Designing a minibinder against NDP-sugar synthase from Vulcanisaeta

Target sequence: MCKYRLTTISYNTAPSLLRPNVTIGSNTEIGPNVIIHRNTKIGSTAKIVNSLIFEGSSLCDGVYVSGSIIGSNTYIGKWTRVEDGSVIGDGVYIKDSVFIAKNTKIGPYREIMESIYKEGEIIL

Starting binder: QQNIDVEKLSKPGKRLYNFLINLRKKMVKKAKEKVSKKKRKKVIQAIDNIIDELLDLVDKVTEQTANFLKEKSKKYLEVIVLAGQ

Here is the predicted structure of the unmutated complex.
Amino acid sequence: MCKYRLTTISYNTAPSLLRPNVTIGSNTEIGPNVIIHRNTKIGSTAKIVNSLIFEGSSLCDGVYVSGSIIGSNTYIGKWTRVEDGSVIGDGVYIKDSVFIAKNTKIGPYREIMESIYKEGEIIL
Amino acid sequence: QQNIDVEKLSKPGKRLYNFLINLRKKMVKKAKEKVSKKKRKKVIQAIDNIIDELLDLVDKVTEQTANFLKEKSKKYLEVIVLAGQ
């Protein structure tokens, strides 16, 4: 489990929409085109662009998410990268320092303990 | 279910609302056709939950945000139905 620091200022680029009770760590960049649903927590020094993140998810320090959809109640470990076009289902666990290649689709309740380097993989 | 006054929505809000209502119908129909009877109820509940969350945004969108949500919502629900098969 990653730990969240006390709330500090993050950098948001329009258009972006943050729903209630979202917490974002220091030096995290949000936007453009980011929607984060309620109760989601994002750590420090992360970068989220062109992405939709559903409710109650935890994205740890240093996470990079681009062009992707993150399901509800999903955990993404520190320094993990989710590349363009990926869809991560509900209740997914992704370990620290994992690379998820472009256009990867991960079904709900999966645990991803290793990087997925081949683009377009489907794990259901 | 939310009480949404569609007549008070902005143009992009109205378009997103109508899109989401139609998307729900389409994806529920697909789930009934392609997901086994055993799993179908859970998949339809997931579709309904996601559409309800997105409907909460219709009074808050610009044209750009509405278009973004149309694209992403369709892509996500397609994966939900696929995963239920």
């Amino acid at each position: 489990m990653c730990k969240y620091r006390l709330t500090t200022i993050s950098y948001n680029t329009a258009p972006s929409l943050l729903r209630p009770n979202v917490t974002i760590g220091s030096n995290t960049e949000i936007g453009p085109n980011v929607i984060i649903h309620r109760n989601t927590k994002i750590g420090s020094t992360a970068k989220i662009v062109n992405s939709l993140i559903f409710e109650g998810s935890s994205l740890c320090d240093g996470v990079y998410v681009s062009g992707s959809i993150i399901g509800s109640n999903t955990y993404i470990g520190k320094w993990t990268r989710v590349e363009d076009g990926s869809v991560i289902g509900d209740g997914v666990y992704i370990k620290d320092s994992v690379f998820i290649a472009k256009n990867t689709k991960i079904g709900p309740y999966r645990e991803i303990m290793e990087s997925i380097y081949k683009e377009g993989e489907i794990i259901l | 279910q939310q009480n949404i006054d569609v007549e008070k929505l902005s143009k992009p809000g109205k378009r997103l609302y109508n899109f989401l209502i139609n998307l729900r119908k389409k994806m529920v129909k697909k789930a009934k056709e392609k997901v086994s009877k055993k799993k179908r109820k859970k998949v339809i509940q997931a579709i309904d939950n996601i559409i309800d969350e997105l409907l909460d945004l219709v009074d808050k969108v610009t044209e750009q945000t509405a278009n973004f949500l149309k694209e992403k919502s369709k892509k996500y629900l397609e994966v939900i139905v696929l995963a239920g098969q």

Every structure and outcome here is computed, so "better" and "worse" describe predictions and never measured affinities.

1. Glu53, in the binder's second helix, sits near the target's similarly charged Glu55. Is p.Glu53Tyr one to keep or toss? Either: predicted binding is about the same, so the starting design stays. Tyrosine rests against Glu55, but binder Asp56 loses its salt bridge to target Arg38, and binder Lys75 its hydrogen bond to target Gly85. These losses may offset any relief from repulsion.

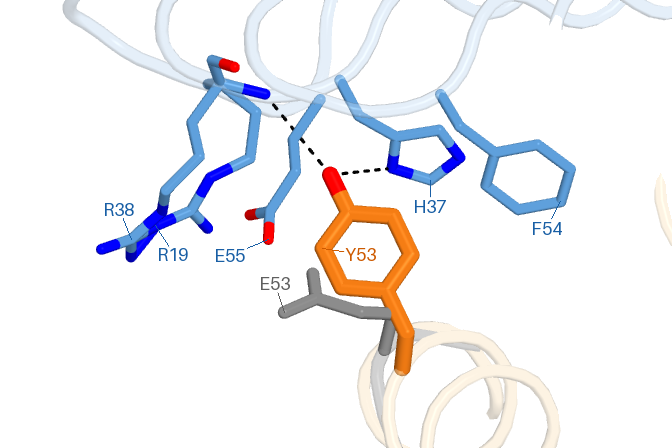
The p.Glu53Tyr edit near target His37, Phe54 and Glu55, with the old side chain gray, the new one orange and target residues blue. These views use one predicted model apiece and draw its polar contacts as dashes; only those that persist from model to model count as bonds in the text.

2. Lys60, in a binder loop, lies against the target's Arg19, positive beside positive. How does p.Lys60Glu alter the interaction? It is predicted to be greatly enhanced, and this becomes the best design so far. Glutamate forms a salt bridge with Arg19 and touches target Leu17. Binder Glu53 also gains contact with target Phe54 and hydrogen bonds to His37 and Glu55, though binder Lys72 loses its bond to target Gly67. Turning repulsion into attraction is the likely main cause.

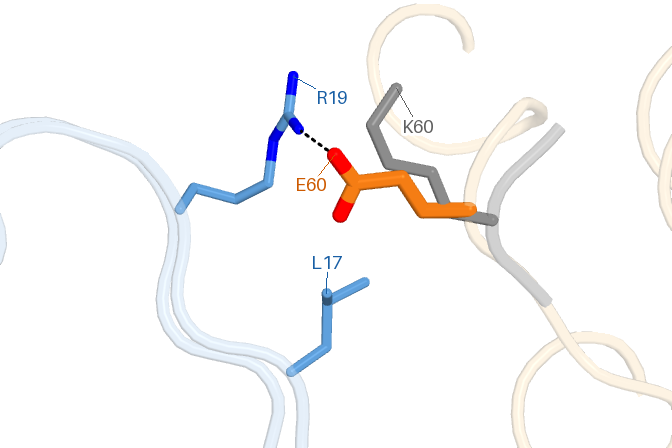
The p.Lys60Glu edit beside target Leu17 and Arg19.

3. Lys75, in the binder's third helix, lies across target Ile69 and Val87 and hydrogen-bonds to the backbone of Gly85. Is the p.Lys75Ala variant predicted to bind more strongly than the best design so far, which now carries Glu60? No, it appears to bind more weakly and is dropped. Alanine only grazes Ile69, and is probably too short to replace either lysine's hydrocarbon stem or its polar tip.

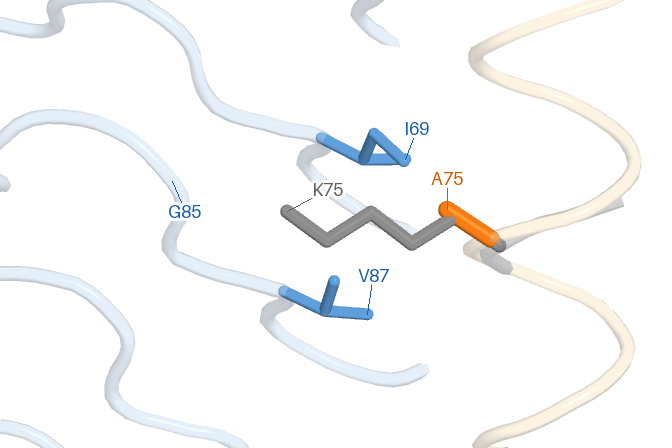
The p.Lys75Ala edit with target Ile69, Gly85 and Val87.

4. The binder's neighboring Tyr76 covers target Phe54, Ile69, Gly71, Val87 and Gly89 and hydrogen-bonds to Asp90, including its backbone. What's the verdict on p.Tyr76Met? Unfavorable: predicted binding is far weaker, and tyrosine stays. Methionine reaches only Ile69 and Gly89, and binder Lys75 loses its contacts too. A flexible, nonpolar chain apparently cannot stand in for a broad ring tipped with a hydroxyl.

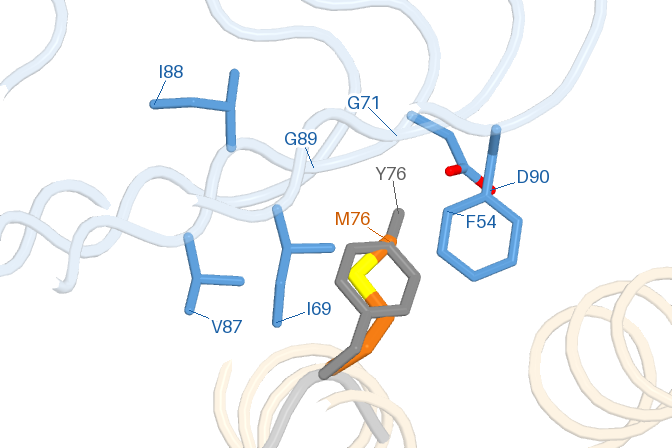
The p.Tyr76Met edit among target Phe54, Ile69, Val87, Gly89 and Asp90.

5. Asp56, in the binder's second helix, forms a salt bridge with target Arg38, touches His37 and makes a backbone hydrogen bond with Arg19. Does p.Asp56Glu give a better, worse or equivalent binder? An equivalent one in the prediction, so aspartate stays. Glutamate bridges to both arginines and still touches His37, but the backbone bond is gone. The negative charge seems to matter more than the length of the side chain.

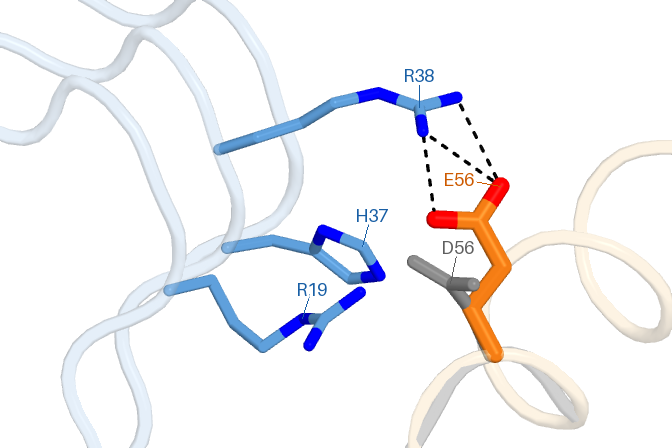
The p.Asp56Glu edit with target Arg19, His37 and Arg38.

6. Binder Tyr76 spreads its ring over the target's hydrophobic patch around Ile69 and bonds to Asp90. How does p.Tyr76Asn affect the thermodynamic favorability of binding? It is predicted to fall sharply, and the edit is discarded. This variant cannot be placed reliably on the target, so its contacts are unknown. Asparagine can form hydrogen bonds, but presumably lacks the reach and surface needed here.

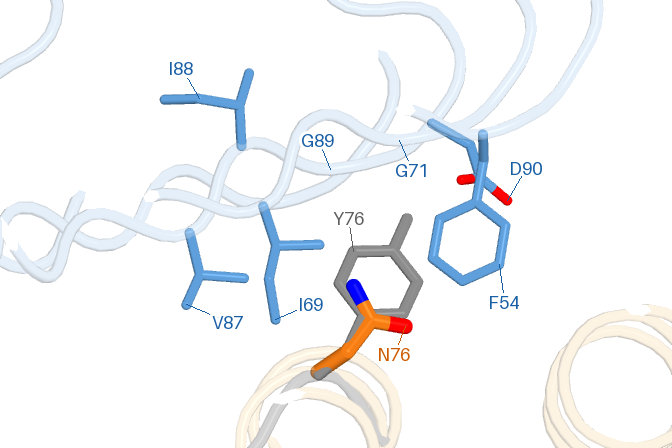
The p.Tyr76Asn edit with target Phe54, Ile69, Val87 and Asp90.

7. Leu82, near the end of the binder's third helix, touches target Leu124. Keep or toss p.Leu82Ala? Either: modelled binding is essentially unaffected, and leucine remains. Alanine hardly reaches Leu124, which suggests that this contact contributes little.

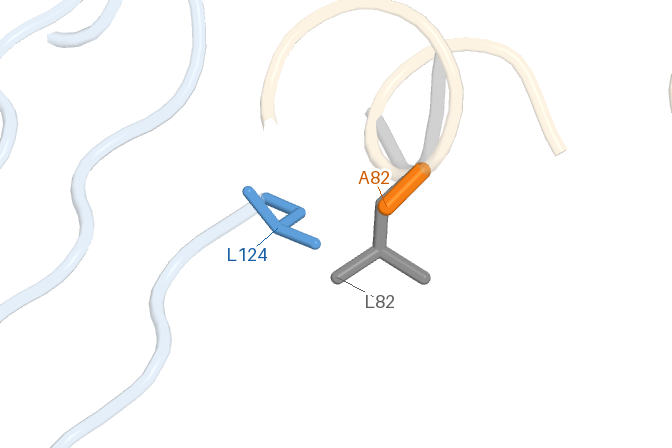
The p.Leu82Ala edit opposite target Leu124.

8. The binder's Leu54, in its second helix, rests against the target's Phe54. How does p.Leu54Met alter the interaction? It is predicted to be greatly diminished, so leucine stays. Methionine keeps Phe54 and adds target Leu52, while binder Glu53 loses its hydrogen bond to the backbone of target Glu55. The longer chain may disturb how the helix sits, although the contacts hardly explain so large a drop.

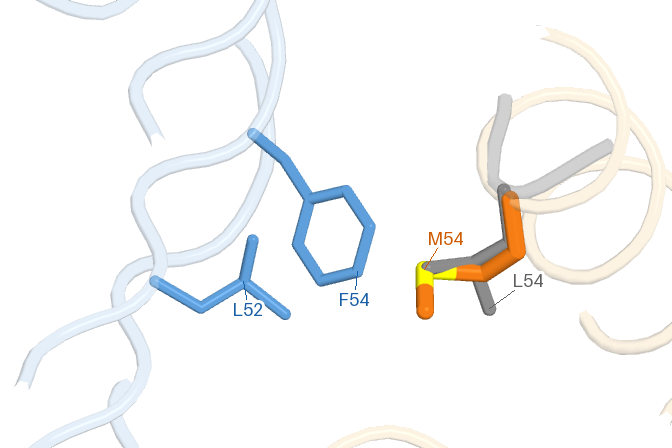
The p.Leu54Met edit beside target Leu52 and Phe54.

9. Binder Leu54 has target Phe54 as its partner. Is p.Leu54Ile, which swaps it for an isomer, predicted to bind more strongly? No, it appears to bind more weakly and is set aside. Isoleucine still touches Phe54, so the contacts offer no explanation. Its branch close to the backbone may suit the helix or the available space less well.

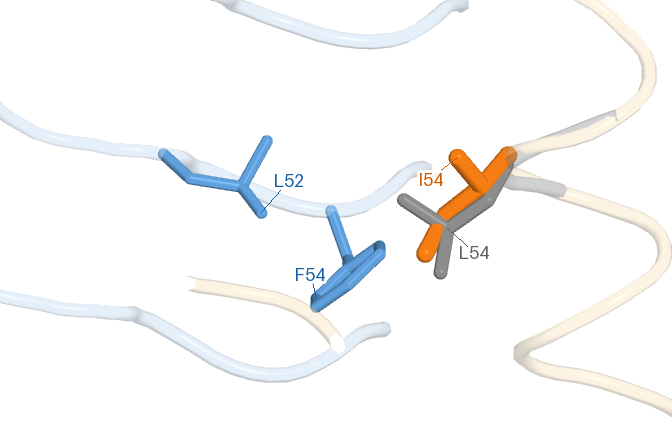
The p.Leu54Ile edit beside target Leu52 and Phe54.

10. In the best design so far, binder Glu53 touches target Phe54 and Glu55, hydrogen-bonds to Ser72 and the Glu55 backbone, and makes a backbone bond with His37. What's the verdict on p.Glu53Val? Unfavorable: computed binding is much weaker, and the edit is dropped. Valine retains His37 and Phe54 but loses Glu55 and Ser72, and binder Tyr76 slips off target Gly89. The lost hydrogen bonds probably cost more than removing the charge clash saves.

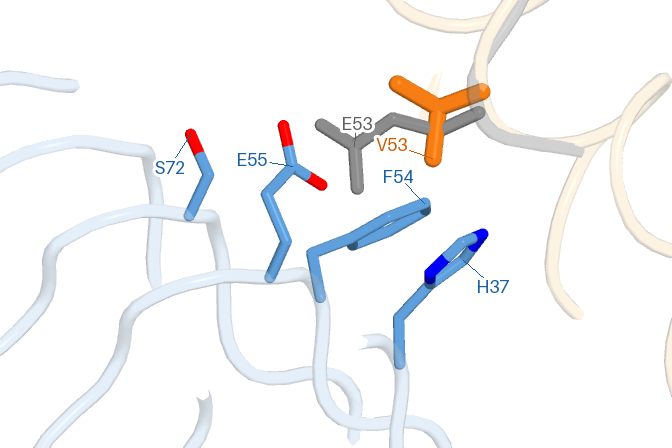
The p.Glu53Val edit with target His37, Phe54, Glu55 and Ser72.

11. Binder Lys75 spans target Ile69 and Val87 and reaches the Gly85 backbone. Is p.Lys75His better, worse or equivalent? It is a worse binder in the model, and lysine stays. Histidine keeps both hydrophobic contacts but misses Gly85, while binder Tyr76 loses target Gly71, Gly89 and its bond to the Asp90 backbone. As with alanine, insufficient reach is a likely cause, and the ring may also nudge its neighbor.

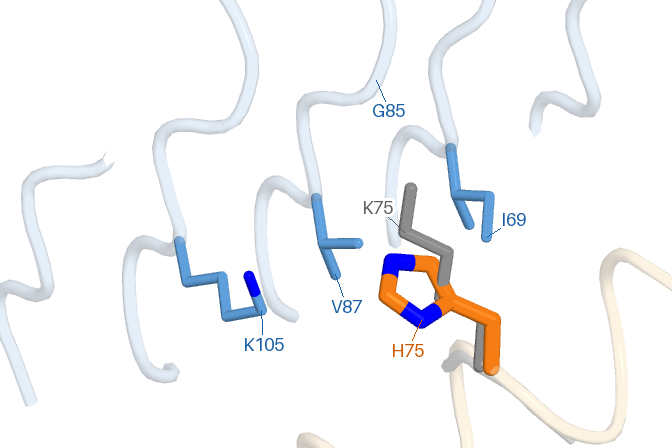
The p.Lys75His edit with target Ile69, Gly85, Val87 and Lys105.

12. Binder Asp56 sits by target Arg19 and His37 and pairs with Arg38. What does p.Asp56Arg do to the favorability of binding? It goes down steeply in the prediction, and aspartate is retained. Arginine puts a positive charge beside Arg38, and binder Glu53 loses its contact with target Phe54 and its bonds to Ser72 and the Glu55 backbone. Since glutamate is tolerated here, the reversed charge is the likely culprit.

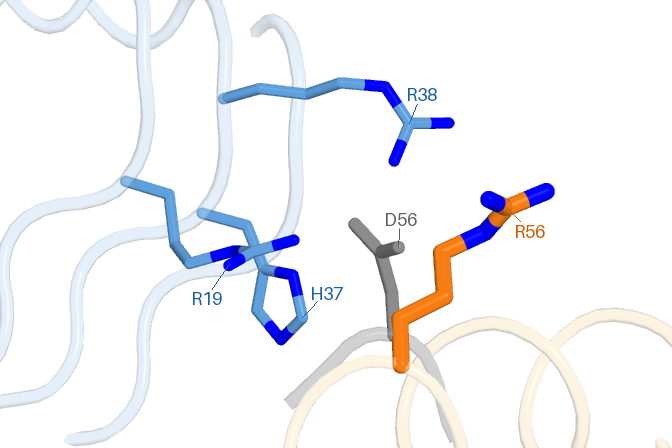
The p.Asp56Arg edit with target Arg19, His37 and Arg38.

13. Leu57, in the binder's second helix, lies against target Arg19 and His37. Keep or toss p.Leu57Ile? Toss: predicted binding worsens. Isoleucine keeps Arg19 and trades His37 for Leu17 and Ile35, while binder Lys72 regains its bond to the target's Gly67 backbone. The new contacts do not explain a decline; perhaps the His37 contact or leucine's shape is worth more.

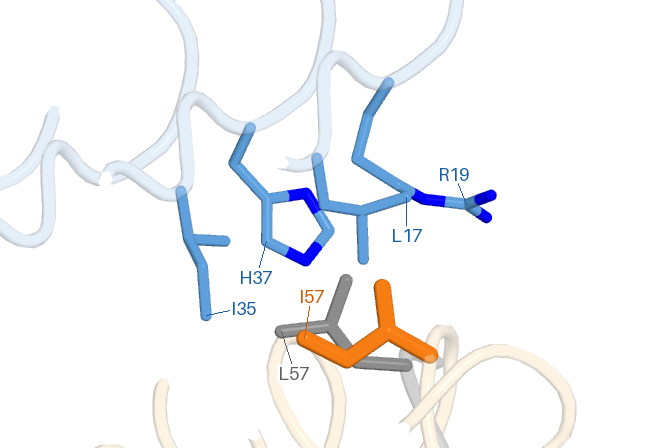
The p.Leu57Ile edit among target Leu17, Arg19, Ile35 and His37.

14. With Glu60 in place, binder Glu53 bonds to target His37, Ser72 and the Glu55 backbone. How does p.Glu53Tyr alter the interaction in this setting? It is predicted to be greatly diminished, and the edit is discarded. Tyrosine keeps His37 and Phe54 and makes its own hydrogen bond to Glu55, but the bonds to Ser72 and the Glu55 backbone vanish, and binder Tyr76 loses target Gly89. The same edit is neutral in the starting design, probably because Glu53 has no such bonds to lose there.

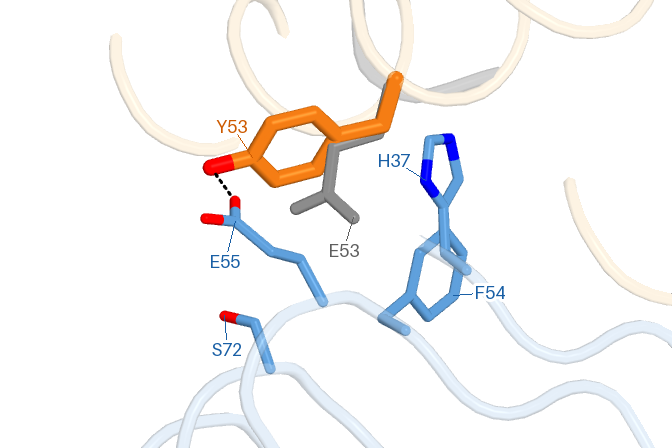
The p.Glu53Tyr edit with target His37, Phe54, Glu55 and Ser72.

15. Binder Leu82 meets target Leu124 at the edge of the interface. Is the p.Leu82Met variant predicted to bind more strongly? No, it appears comparable, and leucine stays. Methionine makes the same contact, so its extra reach seems to buy nothing.

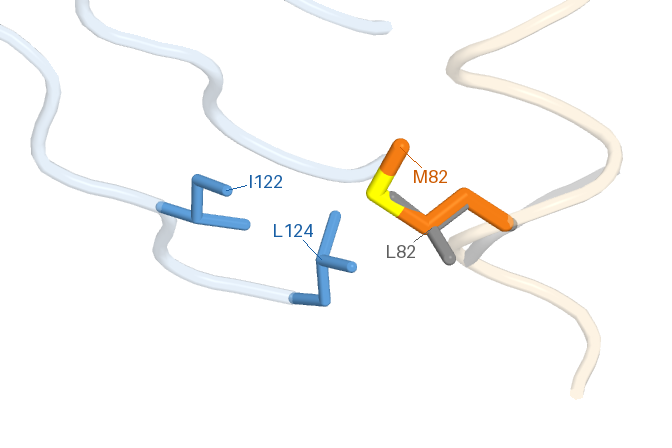
The p.Leu82Met edit near target Ile122 and Leu124.

16. Binder Glu53 hydrogen-bonds to target Ser72 and the Glu55 backbone while sitting near Glu55's negative charge. What's the verdict on p.Glu53Gln? Favorable: predicted binding is stronger, and this becomes the best design so far. Glutamine preserves the hydrogen bonds and the contacts with Phe54 and Glu55, and also leans on His37. Valine and tyrosine remove the charge too, but glutamine does so with nearly the same shape and bonding, which probably explains the gain.

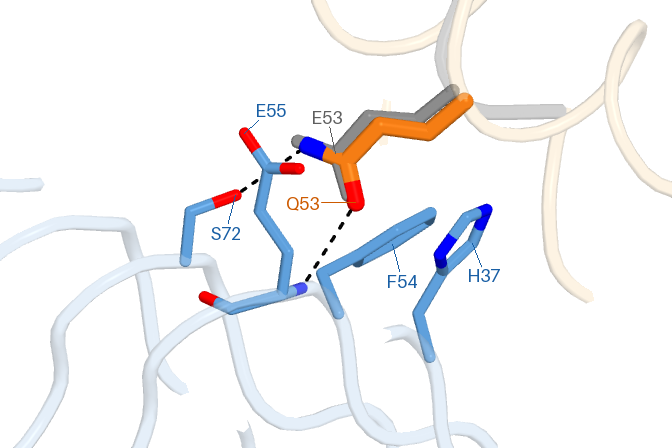
The p.Glu53Gln edit with target His37, Phe54, Glu55 and Ser72.

17. Phe68, in the binder's third helix, covers target Asn33, Ile35, Asn50, Ser51 and Leu52. Against the design carrying Gln53 and Glu60, is p.Phe68Gly better, worse or equivalent? It is predicted to be a worse binder and is dropped. Glycine makes no lasting contact, although binder Leu57 picks up target Ile35 and binder Lys72 picks up Ser51. These apparently cannot replace the ring, and glycine may also loosen the helix.

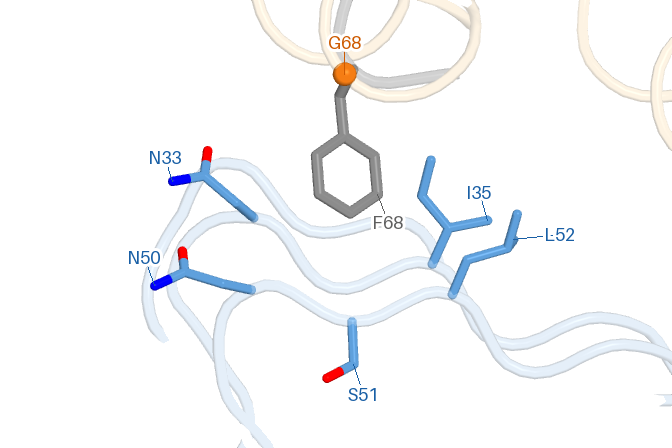
The p.Phe68Gly edit with target Asn33, Ile35, Asn50, Ser51 and Leu52.

18. Binder Leu82 still rests on target Leu124. How does p.Leu82Ile affect the favorability of binding? It is essentially unaffected in the prediction, so leucine remains. Isoleucine keeps the contact and, like alanine and methionine, points to a tolerant position.

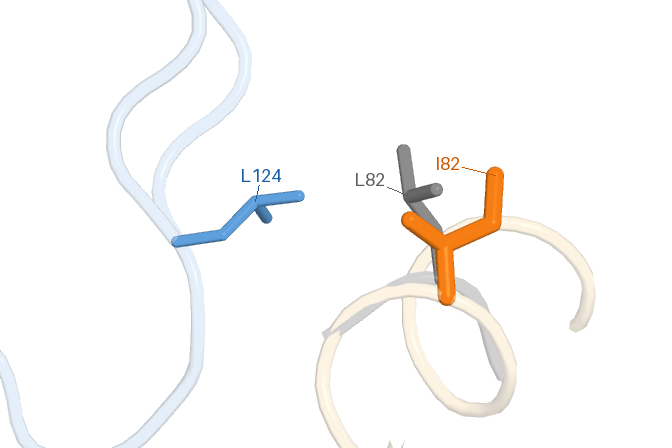
The p.Leu82Ile edit opposite target Leu124.

The best design overall is variant 16, which carries p.Lys60Glu and p.Glu53Gln. Its interface is modelled with confidence, and it is predicted to bind far better than the starting design.

Final binder: QQNIDVEKLSKPGKRLYNFLINLRKKMVKKAKEKVSKKKRKKVIQAIDNIIDQLLDLVDEVTEQTANFLKEKSKKYLEVIVLAGQ

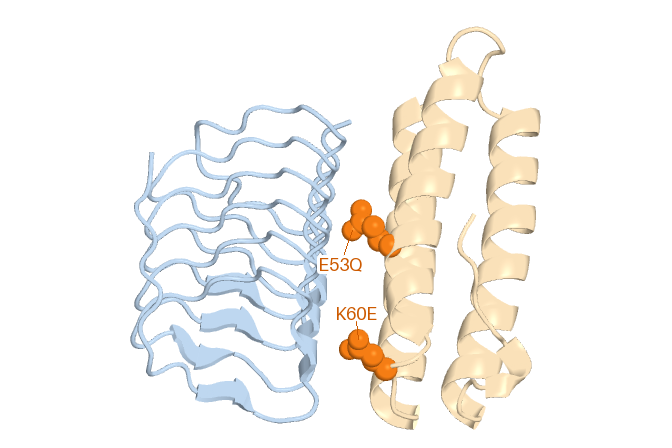
The whole final complex, with the target pale blue, the binder pale orange and the changed side chains, Gln53 and Glu60, as orange spheres.

What does this target want from a binder? Facing its Arg19 and Arg38, the predictions favor acidic side chains: glutamate at binder position 60 and either aspartate or glutamate at 56, with positive charge avoided at both. At binder position 53, beside the target's Glu55 and Ser72, they favor glutamine, which is neutral yet keeps the hydrogen bonds that valine and tyrosine give up.

Along the binder's third helix, they favor large side chains: Phe68 over the target's Ile35 and Leu52, Lys75 reaching across Ile69 and Val87 to Gly85, and especially Tyr76, with its ring on the hydrophobic patch and its hydrogen bonds to Asp90. Every smaller replacement tried at these positions weakens predicted binding. They also favor leucine at binder positions 54 and 57, where even isoleucine fares worse, as does methionine at 54. Binder position 82 accepts all the nonpolar side chains tried, and none offers a predicted gain.